# Shaping a nanobody against a DUF7660 protein

A tryptophan set in a helix stands out among the tyrosines, asparagines and acidic residues of this site on a DUF7660 domain-containing protein from Bacillales.

Target sequence: MELYGRVENIKSREDLIKFINYFRKDLQSNGAEWKNVTLADYLEAMEAWVTDMDGYYVNNNEIPPKQPSWKIIADILIASSMYE

Starting nanobody (VHH): EVQLVESGGGLVQPGGSLRLSCAASGFSFRLYHMSWVRQAPGKGLEWIGRINPGGQTDYNPSLKSLVTISRDNSKNTLYLQMNSLRAEDTATYYCATYSRYNPRGTFEYWGQGTTVTVSS

A model of the two together, with the target as the first chain:
């Protein structure tokens, strides 16, 4: 199952743990496709994405969340690898 | 270098069908929303539809019965199937894309277009 499909199915802390395992492996296998690979770049992207994140949910026909969830943590993690 | 290259355009008779392709390279295709947009001669841009990385589609309601969008992530290719073509479907057809994680939803990359002419 690809990373995108795994994030869509996250409902529990255990799902997030499994996702993080696959996400680490994705960096090793597909890191050339990541836009942000240093810790500094990744955290900068994370700050920027969390600032803008309501647009992500609206663009995907979802209501922007008002409370954190295990899935939202994964959304943030994946988005931080790519957001500029 | 990012490239989106459309193909499959040409002359087709009214009532006919055509399948367009968009070959993508230079970005993480599997993480991008892919869209088709068209521009009839002398007209503005008309959005046709979008397909997300997982294959879910969203269509312009006025075109929904005439088009089907699909993608093959293993080949980095986007497709547009058009059926029952009419003269008004004559246009240049573009693929365009943005990352699913782009919260603004604005197109980051565009192809150069392929021309479809529907004529007797």
């Amino acid at each position: 199952m690809e990373l995108y499909g795994r994030v869509e199915n996250i409902k529990s802390r255990e799902d997030l743990i499994k996702f993080i395992n696959y996400f680490r492996k994705d960096l090793q296998s597909n890191g050339a496709e990541w836009k942000n690979v240093t810790l500094a770049d990744y955290l900068e992207a994370m700050e920027a994405w969390v600032t803008d994140m309501d647009g992500y949910y609206v663009n995907n026909n979802e209501i922007p969340p008002k409370q954190p969830s295990w899935k939202i943590i994964a959304d943030i993690l994946i988005a931080s690898s790519m957001y500029e | 270098e990012v490239q989106l290259v459309e193909s499959g355009g040409g002359l087709v008779q009214p009532g006919g069908s055509l399948r367009l392709s968009c070959a993508a390279s230079g970005f993480s295709f599997r993480l991008y929303h892919m869209s088709w947009v068209r521009q009839a001669p002398g007209k503005g841009l008309e959005w046709i539809g979008r397909i997300n990385p997982g294959g879910q589609t969203d269509y312009n309601p006025s075109l929904k019965s005439l088009v089907t969008i699909s993608r093959d992530n293993s080949k980095n290719t986007l497709y547009l199937q058009m059926n029952s073509l009419r003269a008004e479907d004559t246009a240049t057809y573009y693929c365009a894309t943005y990352s699913r994680y782009n919260p603004r939803g604005t197109f980051e990359y565009w192809g150069q277009g392929t021309t479809v002419t529907v004529s007797s």

Every structure and outcome here is computed, with no affinity measured. Each candidate is compared with the reference, the best design so far. Numbering runs sequentially along each chain, and residues belong to the nanobody unless marked as the target's.

## 1. R100K

R100 sits in CDR3 of a starting design with no reliable pose. What does R100K do to binding?

Predicted binding strengthens, and this becomes the reference. K100 forms a salt bridge with target E8 and rests against target Y56. Both side chains are positive, so lysine's slimmer tip may simply fit better.

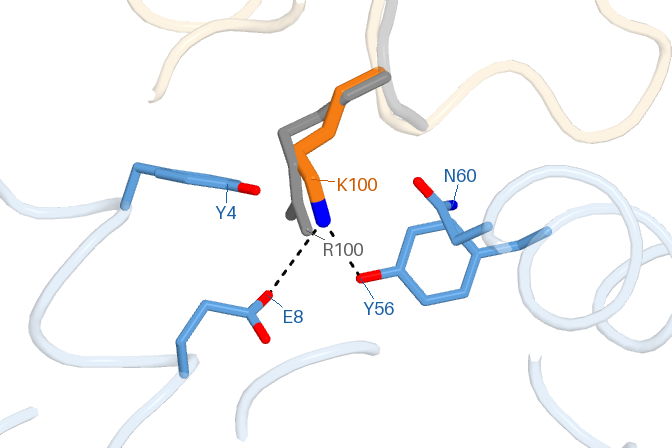
R100K near target Y4, E8 and Y56, with the old side chain gray, the new orange and target residues blue. Only one of the repeated predictions is pictured each time, with dashes for its possible hydrogen bonds; the description keeps to bonds found in a majority of the models.

## 2. Y101F

In CDR3, Y101 lies against target Y56, I78 and A79, and its backbone hydrogen-bonds to target W49. Could Y101F cost some grip?

Yes, the predicted grip loosens. With no dependable pose, the role of the lost hydroxyl is unclear.

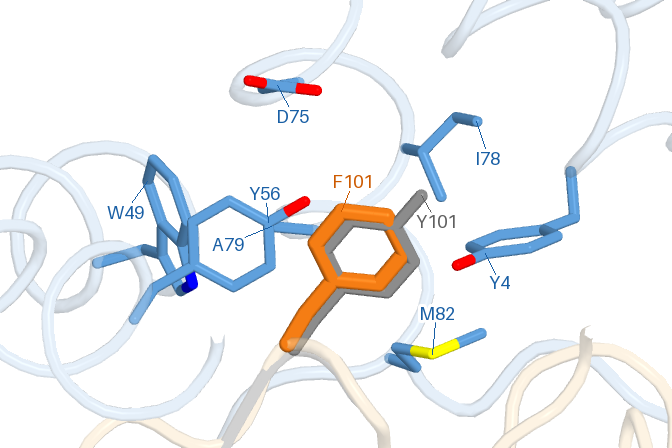
Y101F among target W49, Y56, I78 and A79.

## 3. R50S

R50 in CDR2 grazes target N59. In which direction does R50S push binding?

Downward, in the prediction, and no clear pose emerges. Serine may be too short to reach the target.

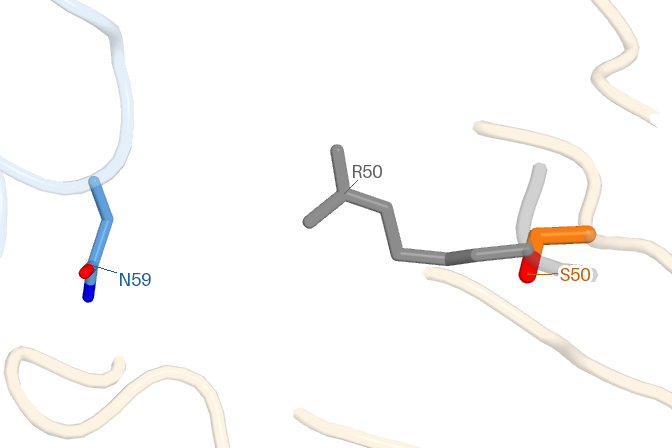
R50S beside target N59.

## 4. H33N + N102F

H33 in CDR1 brushes target N60, while N102 in CDR3 brushes target N59 and Y83. Would H33N + N102F bind less well than the reference?

Yes, it is predicted to bind far less well. The pose is uncertain, and neither change can be blamed separately.

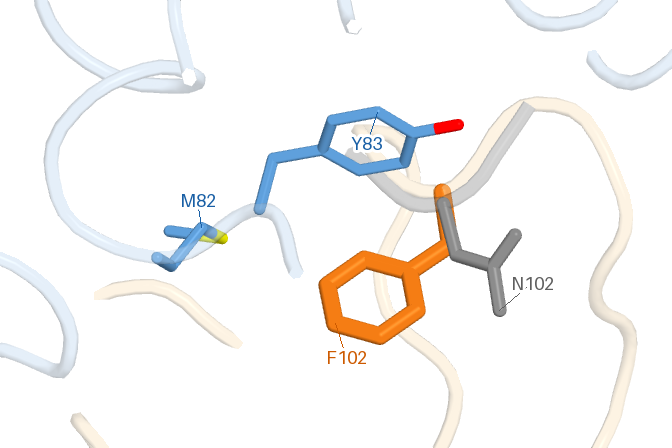
N102F near target M82 and Y83.

## 5. P103H

P103 in CDR3 nestles among target W49, D52, G55, Y56 and Y83, its backbone hydrogen-bonding to target N59. Is P103H an improvement?

No, it is a large predicted step backward, without a settled pose. Histidine is probably too bulky for this enclosed spot.

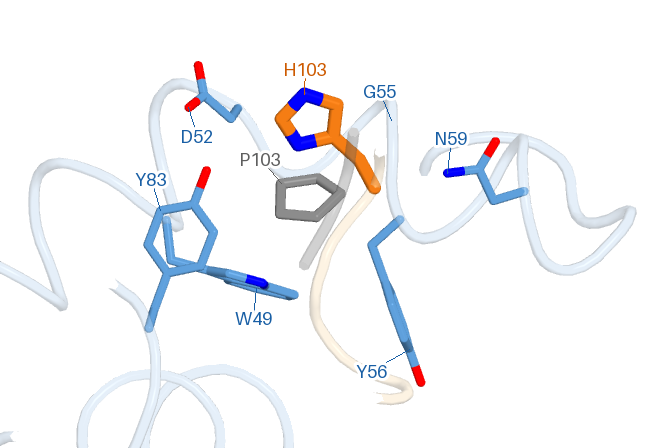
P103H among target W49, D52, G55, Y56 and Y83.

## 6. E108D

E108 in CDR3 forms a salt bridge with target K35. How does E108D stack up against the reference?

It falls behind in predicted binding and cannot be placed reliably. Aspartate keeps the charge but, one carbon shorter, may reach the lysine less easily.

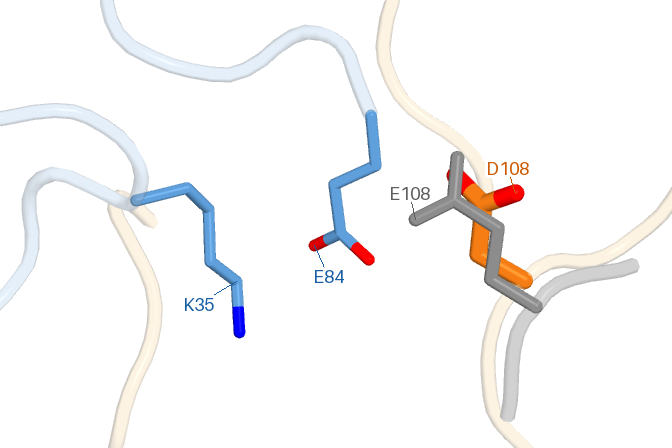
E108D near target K35 and E84.

## 7. L31F + Y101I

L31 in CDR1 leans on target Y4, and Y101 on target Y56, I78 and A79. What consequence does L31F + Y101I have?

Computed binding weakens, leaving no firm pose. Added bulk at 31 or the missing ring at 101 could be responsible.

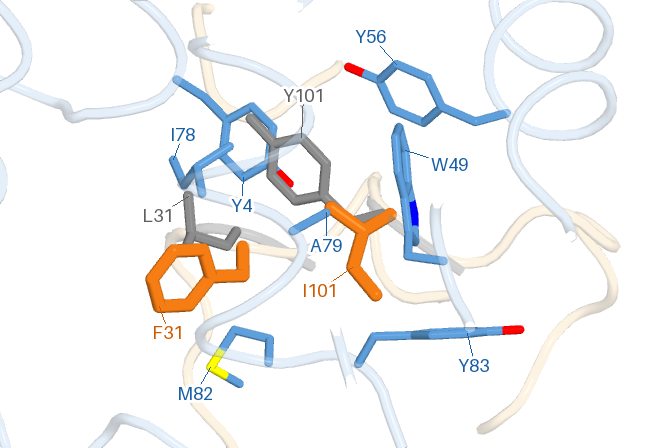
L31F + Y101I near target Y4, Y56, I78 and A79.

## 8. N52K + Y101V

N52 in CDR2 has no lasting target contact, while Y101 covers the hydrophobic patch around target A79. Could N52K + Y101V loosen the grip?

Yes, the modelled grip loosens and the pose is unresolved. Valine may cover that patch poorly, though the new lysine could also matter.

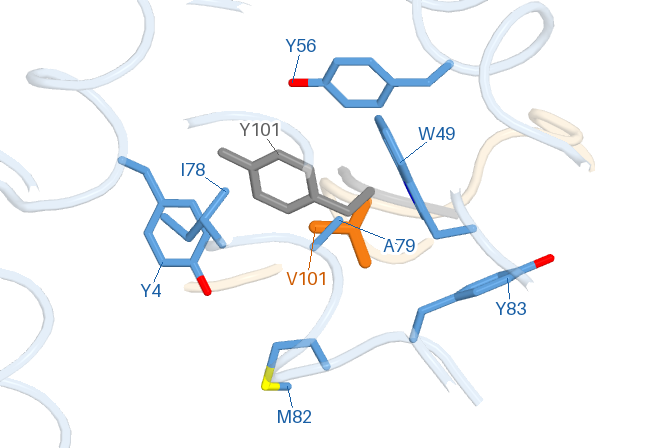
Y101V among target Y56, I78 and A79.

## 9. Y32Q + P53G

Y32 in CDR1 hydrogen-bonds to target K35, and P53 in CDR2 makes no consistent contact. Which way does Y32Q + P53G move binding?

Predicted binding drops sharply, with no trustworthy pose. Losing the tyrosine or making CDR2 more flexible could each contribute.

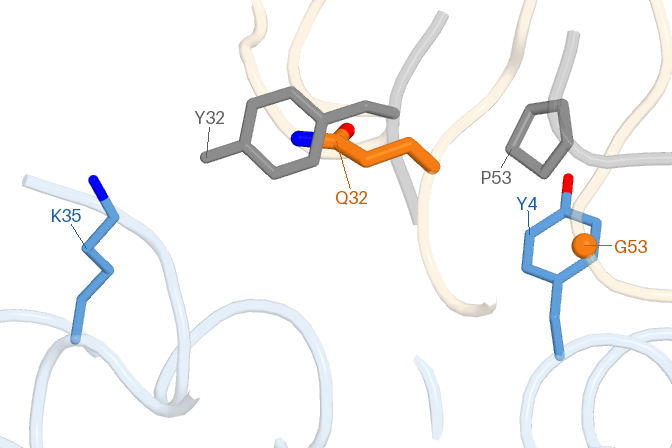
Y32Q + P53G with target Y4 and K35.

## 10. P53T

P53 has no regular partner on the target. Would P53T bind less well than the reference?

No, it is expected to bind better, and it is carried forward. T53 only skims target N60, but N52 and Q56 now engage target N61, and R30 meets target Y4. E108 loses its salt bridge. Replacing proline may let CDR2 settle differently.

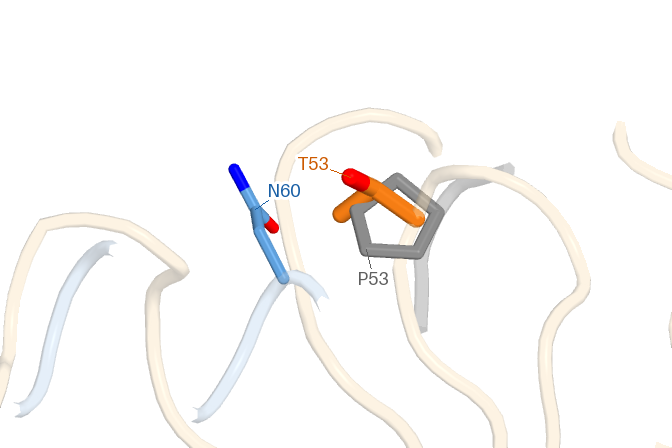
P53T near target N60, with the old binder laid onto the new pose.

## 11. D58S + Y98E

D58 in CDR2 lacks a stable contact, and Y98 in CDR3 lightly touches target N59. Is D58S + Y98E an improvement?

No, predicted binding is much weaker. Neither new residue holds the target, and the pose shifts: L31 and Y101 reach target M82, while contacts with target N59 and N61 disappear. Either change could drive the shift.

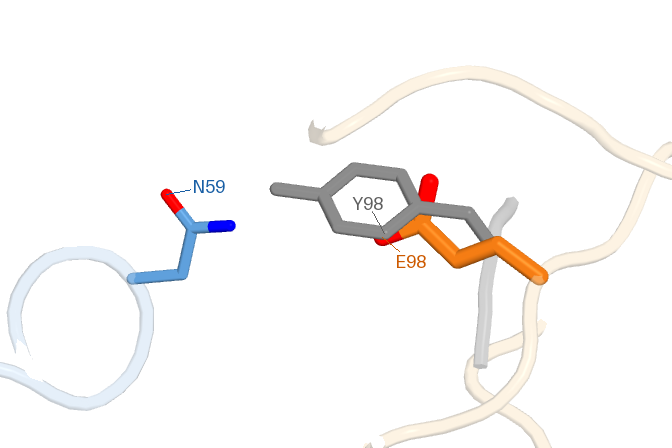
Y98E beside target N59.

## 12. T53Y

T53 just reaches target N60. How does T53Y compare with the reference?

It trails in predicted binding. Y53 hydrogen-bonds to target E8 and presses on target N60, while R30 leaves target Y4. These contacts do not readily explain the decline.

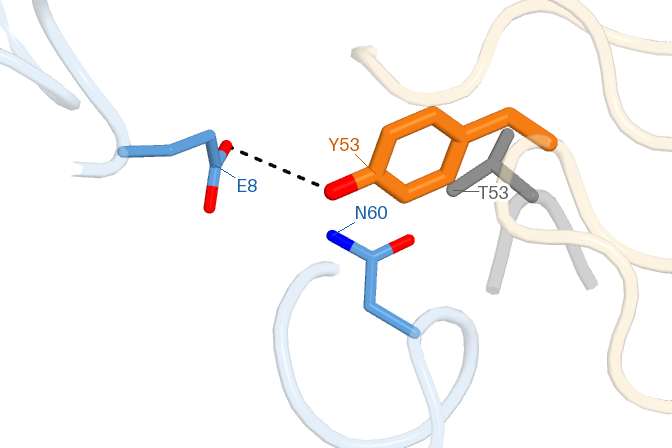
T53Y near target E8 and N60.

## 13. D58N + Y101F

D58 still has no steady partner, and Y101 rests on target Y56, I78 and A79. What does D58N + Y101F do to binding?

Predicted binding strengthens, giving a new reference. N58 grazes target N61. F101 contacts target Y4, A79 and M82, keeping the backbone bond to target W49. N52 switches from target N61 to the target N59 backbone, and R30 loses target Y4.

Y101F alone fared worse in candidate 2, so its effect may depend on N58 or T53, or D58N may outweigh it.

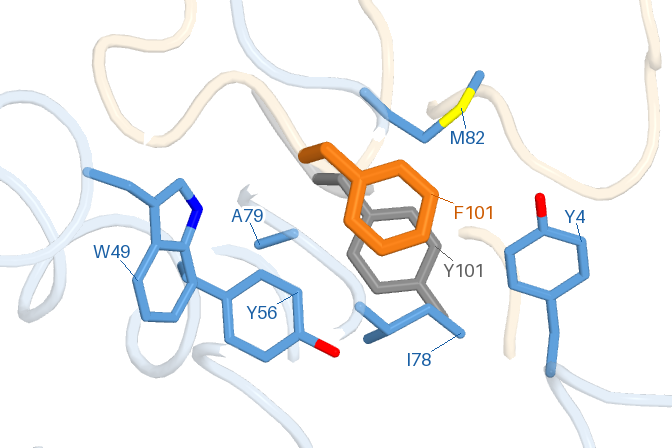
Y101F among target Y4, W49, A79 and M82.

## 14. F101Y + R104Y

F101 touches target Y4, A79 and M82, while R104 in CDR3 forms a salt bridge with target D52. Could F101Y + R104Y cost some grip?

Yes, a great deal in the prediction. Y101 keeps those contacts and adds target Y56. Y104 hydrogen-bonds to target D52, while R50 and N52 each lose a bond to target N59. The missing charge pair is a plausible cause, though it is not isolated.

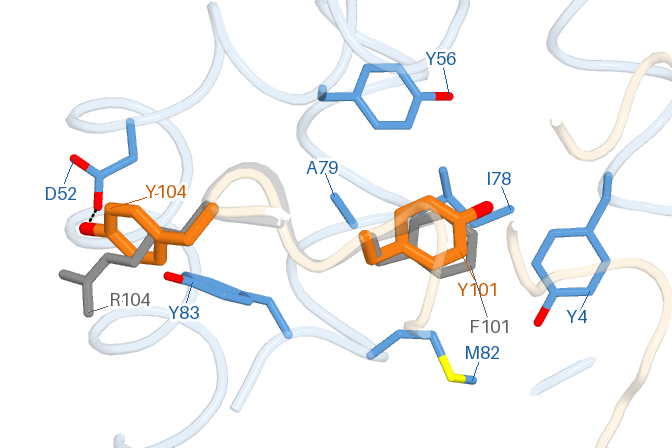
F101Y + R104Y near target Y4, D52, Y56 and M82.

## 15. L31D

L31 lies against target Y4. In which direction does L31D push binding?

Steeply downward, as computed. D31 still touches target Y4, but K100 loses target E8 and Y56. A negative charge probably suits this aromatic contact poorly and may draw K100 away.

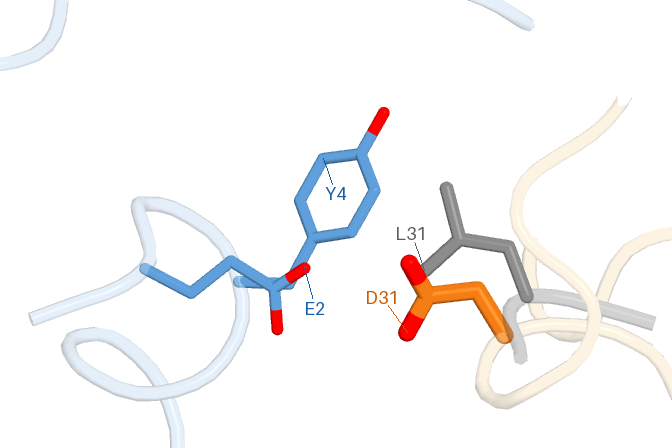
L31D near target E2 and Y4.

## 16. R50K + P103A

R50 now hydrogen-bonds to target N59 and N61, and P103 sits among target W49, D52, G55, Y56 and Y83. Would R50K + P103A bind less well?

No, it is predicted to bind better and becomes the reference. K50 keeps only the bond to the target N59 backbone. A103 fits against target D52, G55 and Y56, its backbone bonding to target N59. H33 gains target N60, and N52 trades target N59 for N60 and N61. Smaller side chains may ease the fit, but neither change earns separate credit.

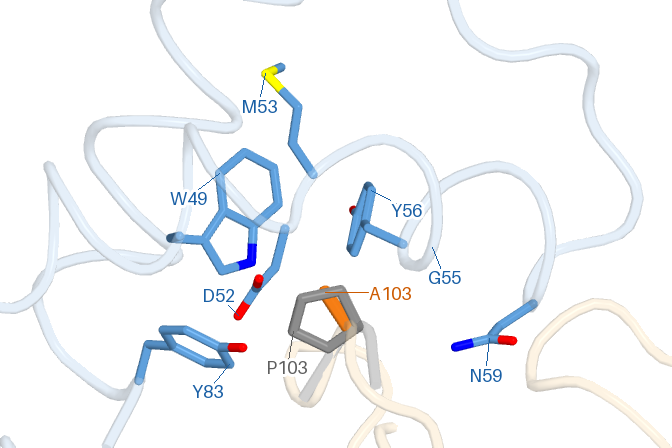
P103A among target D52, G55, Y56 and N59.

## 17. A103F

A103 tucks against target D52, G55 and Y56. Is A103F an improvement?

No, it is a major predicted setback, with no convincing pose. As with histidine, a large ring probably cannot fit so close to the helix.

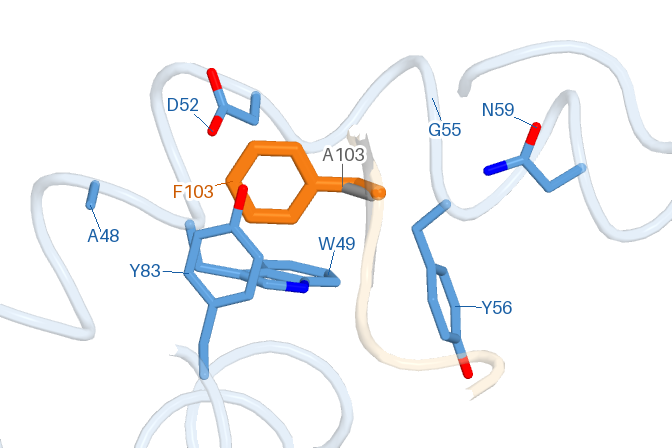
A103F near target D52, G55 and Y56, with the variant laid onto the earlier design's pose.

## 18. Y98F + R104P

Y98 rests on target N59, while R104 pairs with target D52 and hydrogen-bonds to target Y83. How does Y98F + R104P stack up?

It lands far behind in predicted binding, its pose undetermined. Proline removes the charge and constrains the backbone, which likely hurts, although the hydroxyl lost at 98 may contribute.

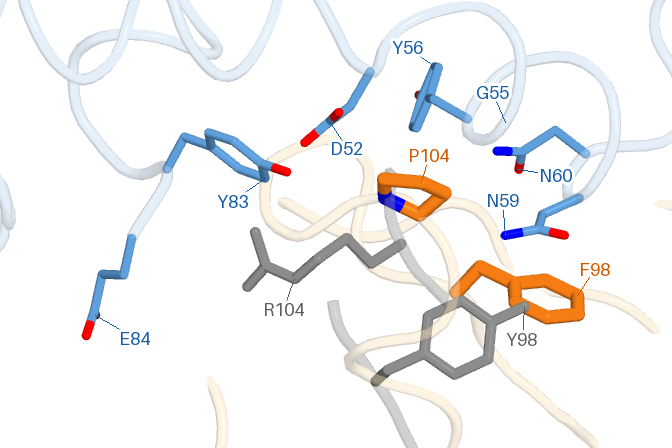
Y98F + R104P near target D52, N59 and Y83.

## 19. R30M + R104H

R30 in CDR1 touches target M1, and R104 holds target D52 and Y83. What consequence does R30M + R104H have?

Predicted binding weakens. M30 still meets target M1, H104 hydrogen-bonds to target D52 and Y83, and the N102 backbone gains a bond to target N59. Mostly neutral histidine may be a poor substitute for a salt bridge, but M30 cannot be ruled out.

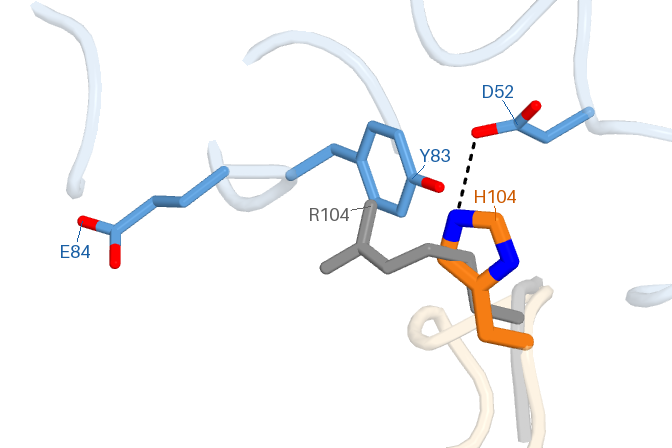
R104H near target D52, Y83 and E84.

## What this target wants

Candidate 16 is the best overall, with far stronger predicted binding than the start and a confidently modelled interface. It carries R50K + P53T + D58N + R100K + Y101F + P103A.

Final sequence: EVQLVESGGGLVQPGGSLRLSCAASGFSFRLYHMSWVRQAPGKGLEWIGKINTGGQTNYNPSLKSLVTISRDNSKNTLYLQMNSLRAEDTATYYCATYSKFNARGTFEYWGQGTTVTVSS

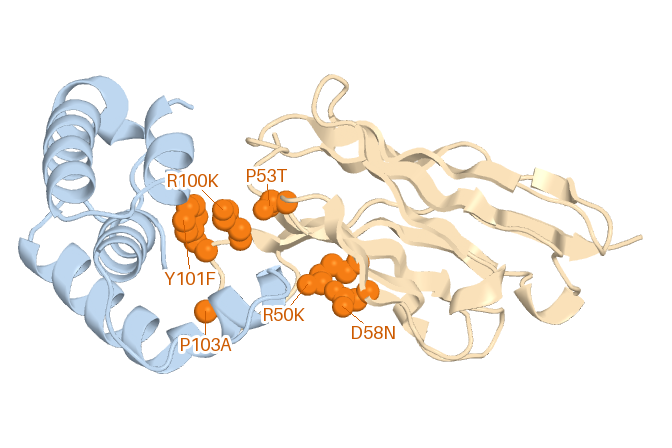
The final complex, with the target pale blue, the binder pale orange and side chains that differ from the start as orange spheres.

The predictions favor an interface centred on CDR3. They prefer lysine at 100 for target E8, an aromatic ring at 101 for target Y4, Y56, I78 and A79, a compact residue at 103 against target G55, and arginine at 104 for target D52 and Y83. The choice between phenylalanine and tyrosine at 101 appears to depend on context.

Around this core, they favor hydrophobic L31 on target Y4 and threonine at 53. Target N59, N60 and N61 take hydrogen bonds from polar K50, N52 and N58, with H33, Q56 and Y98 lying against them.

The predictions argue most clearly against large rings at 103 and aspartate at 31, and also against serine at 50 and tyrosine at 53. Removing the ring at 101 or the charge at 104 looks unfavorable too, though that evidence comes only from paired changes.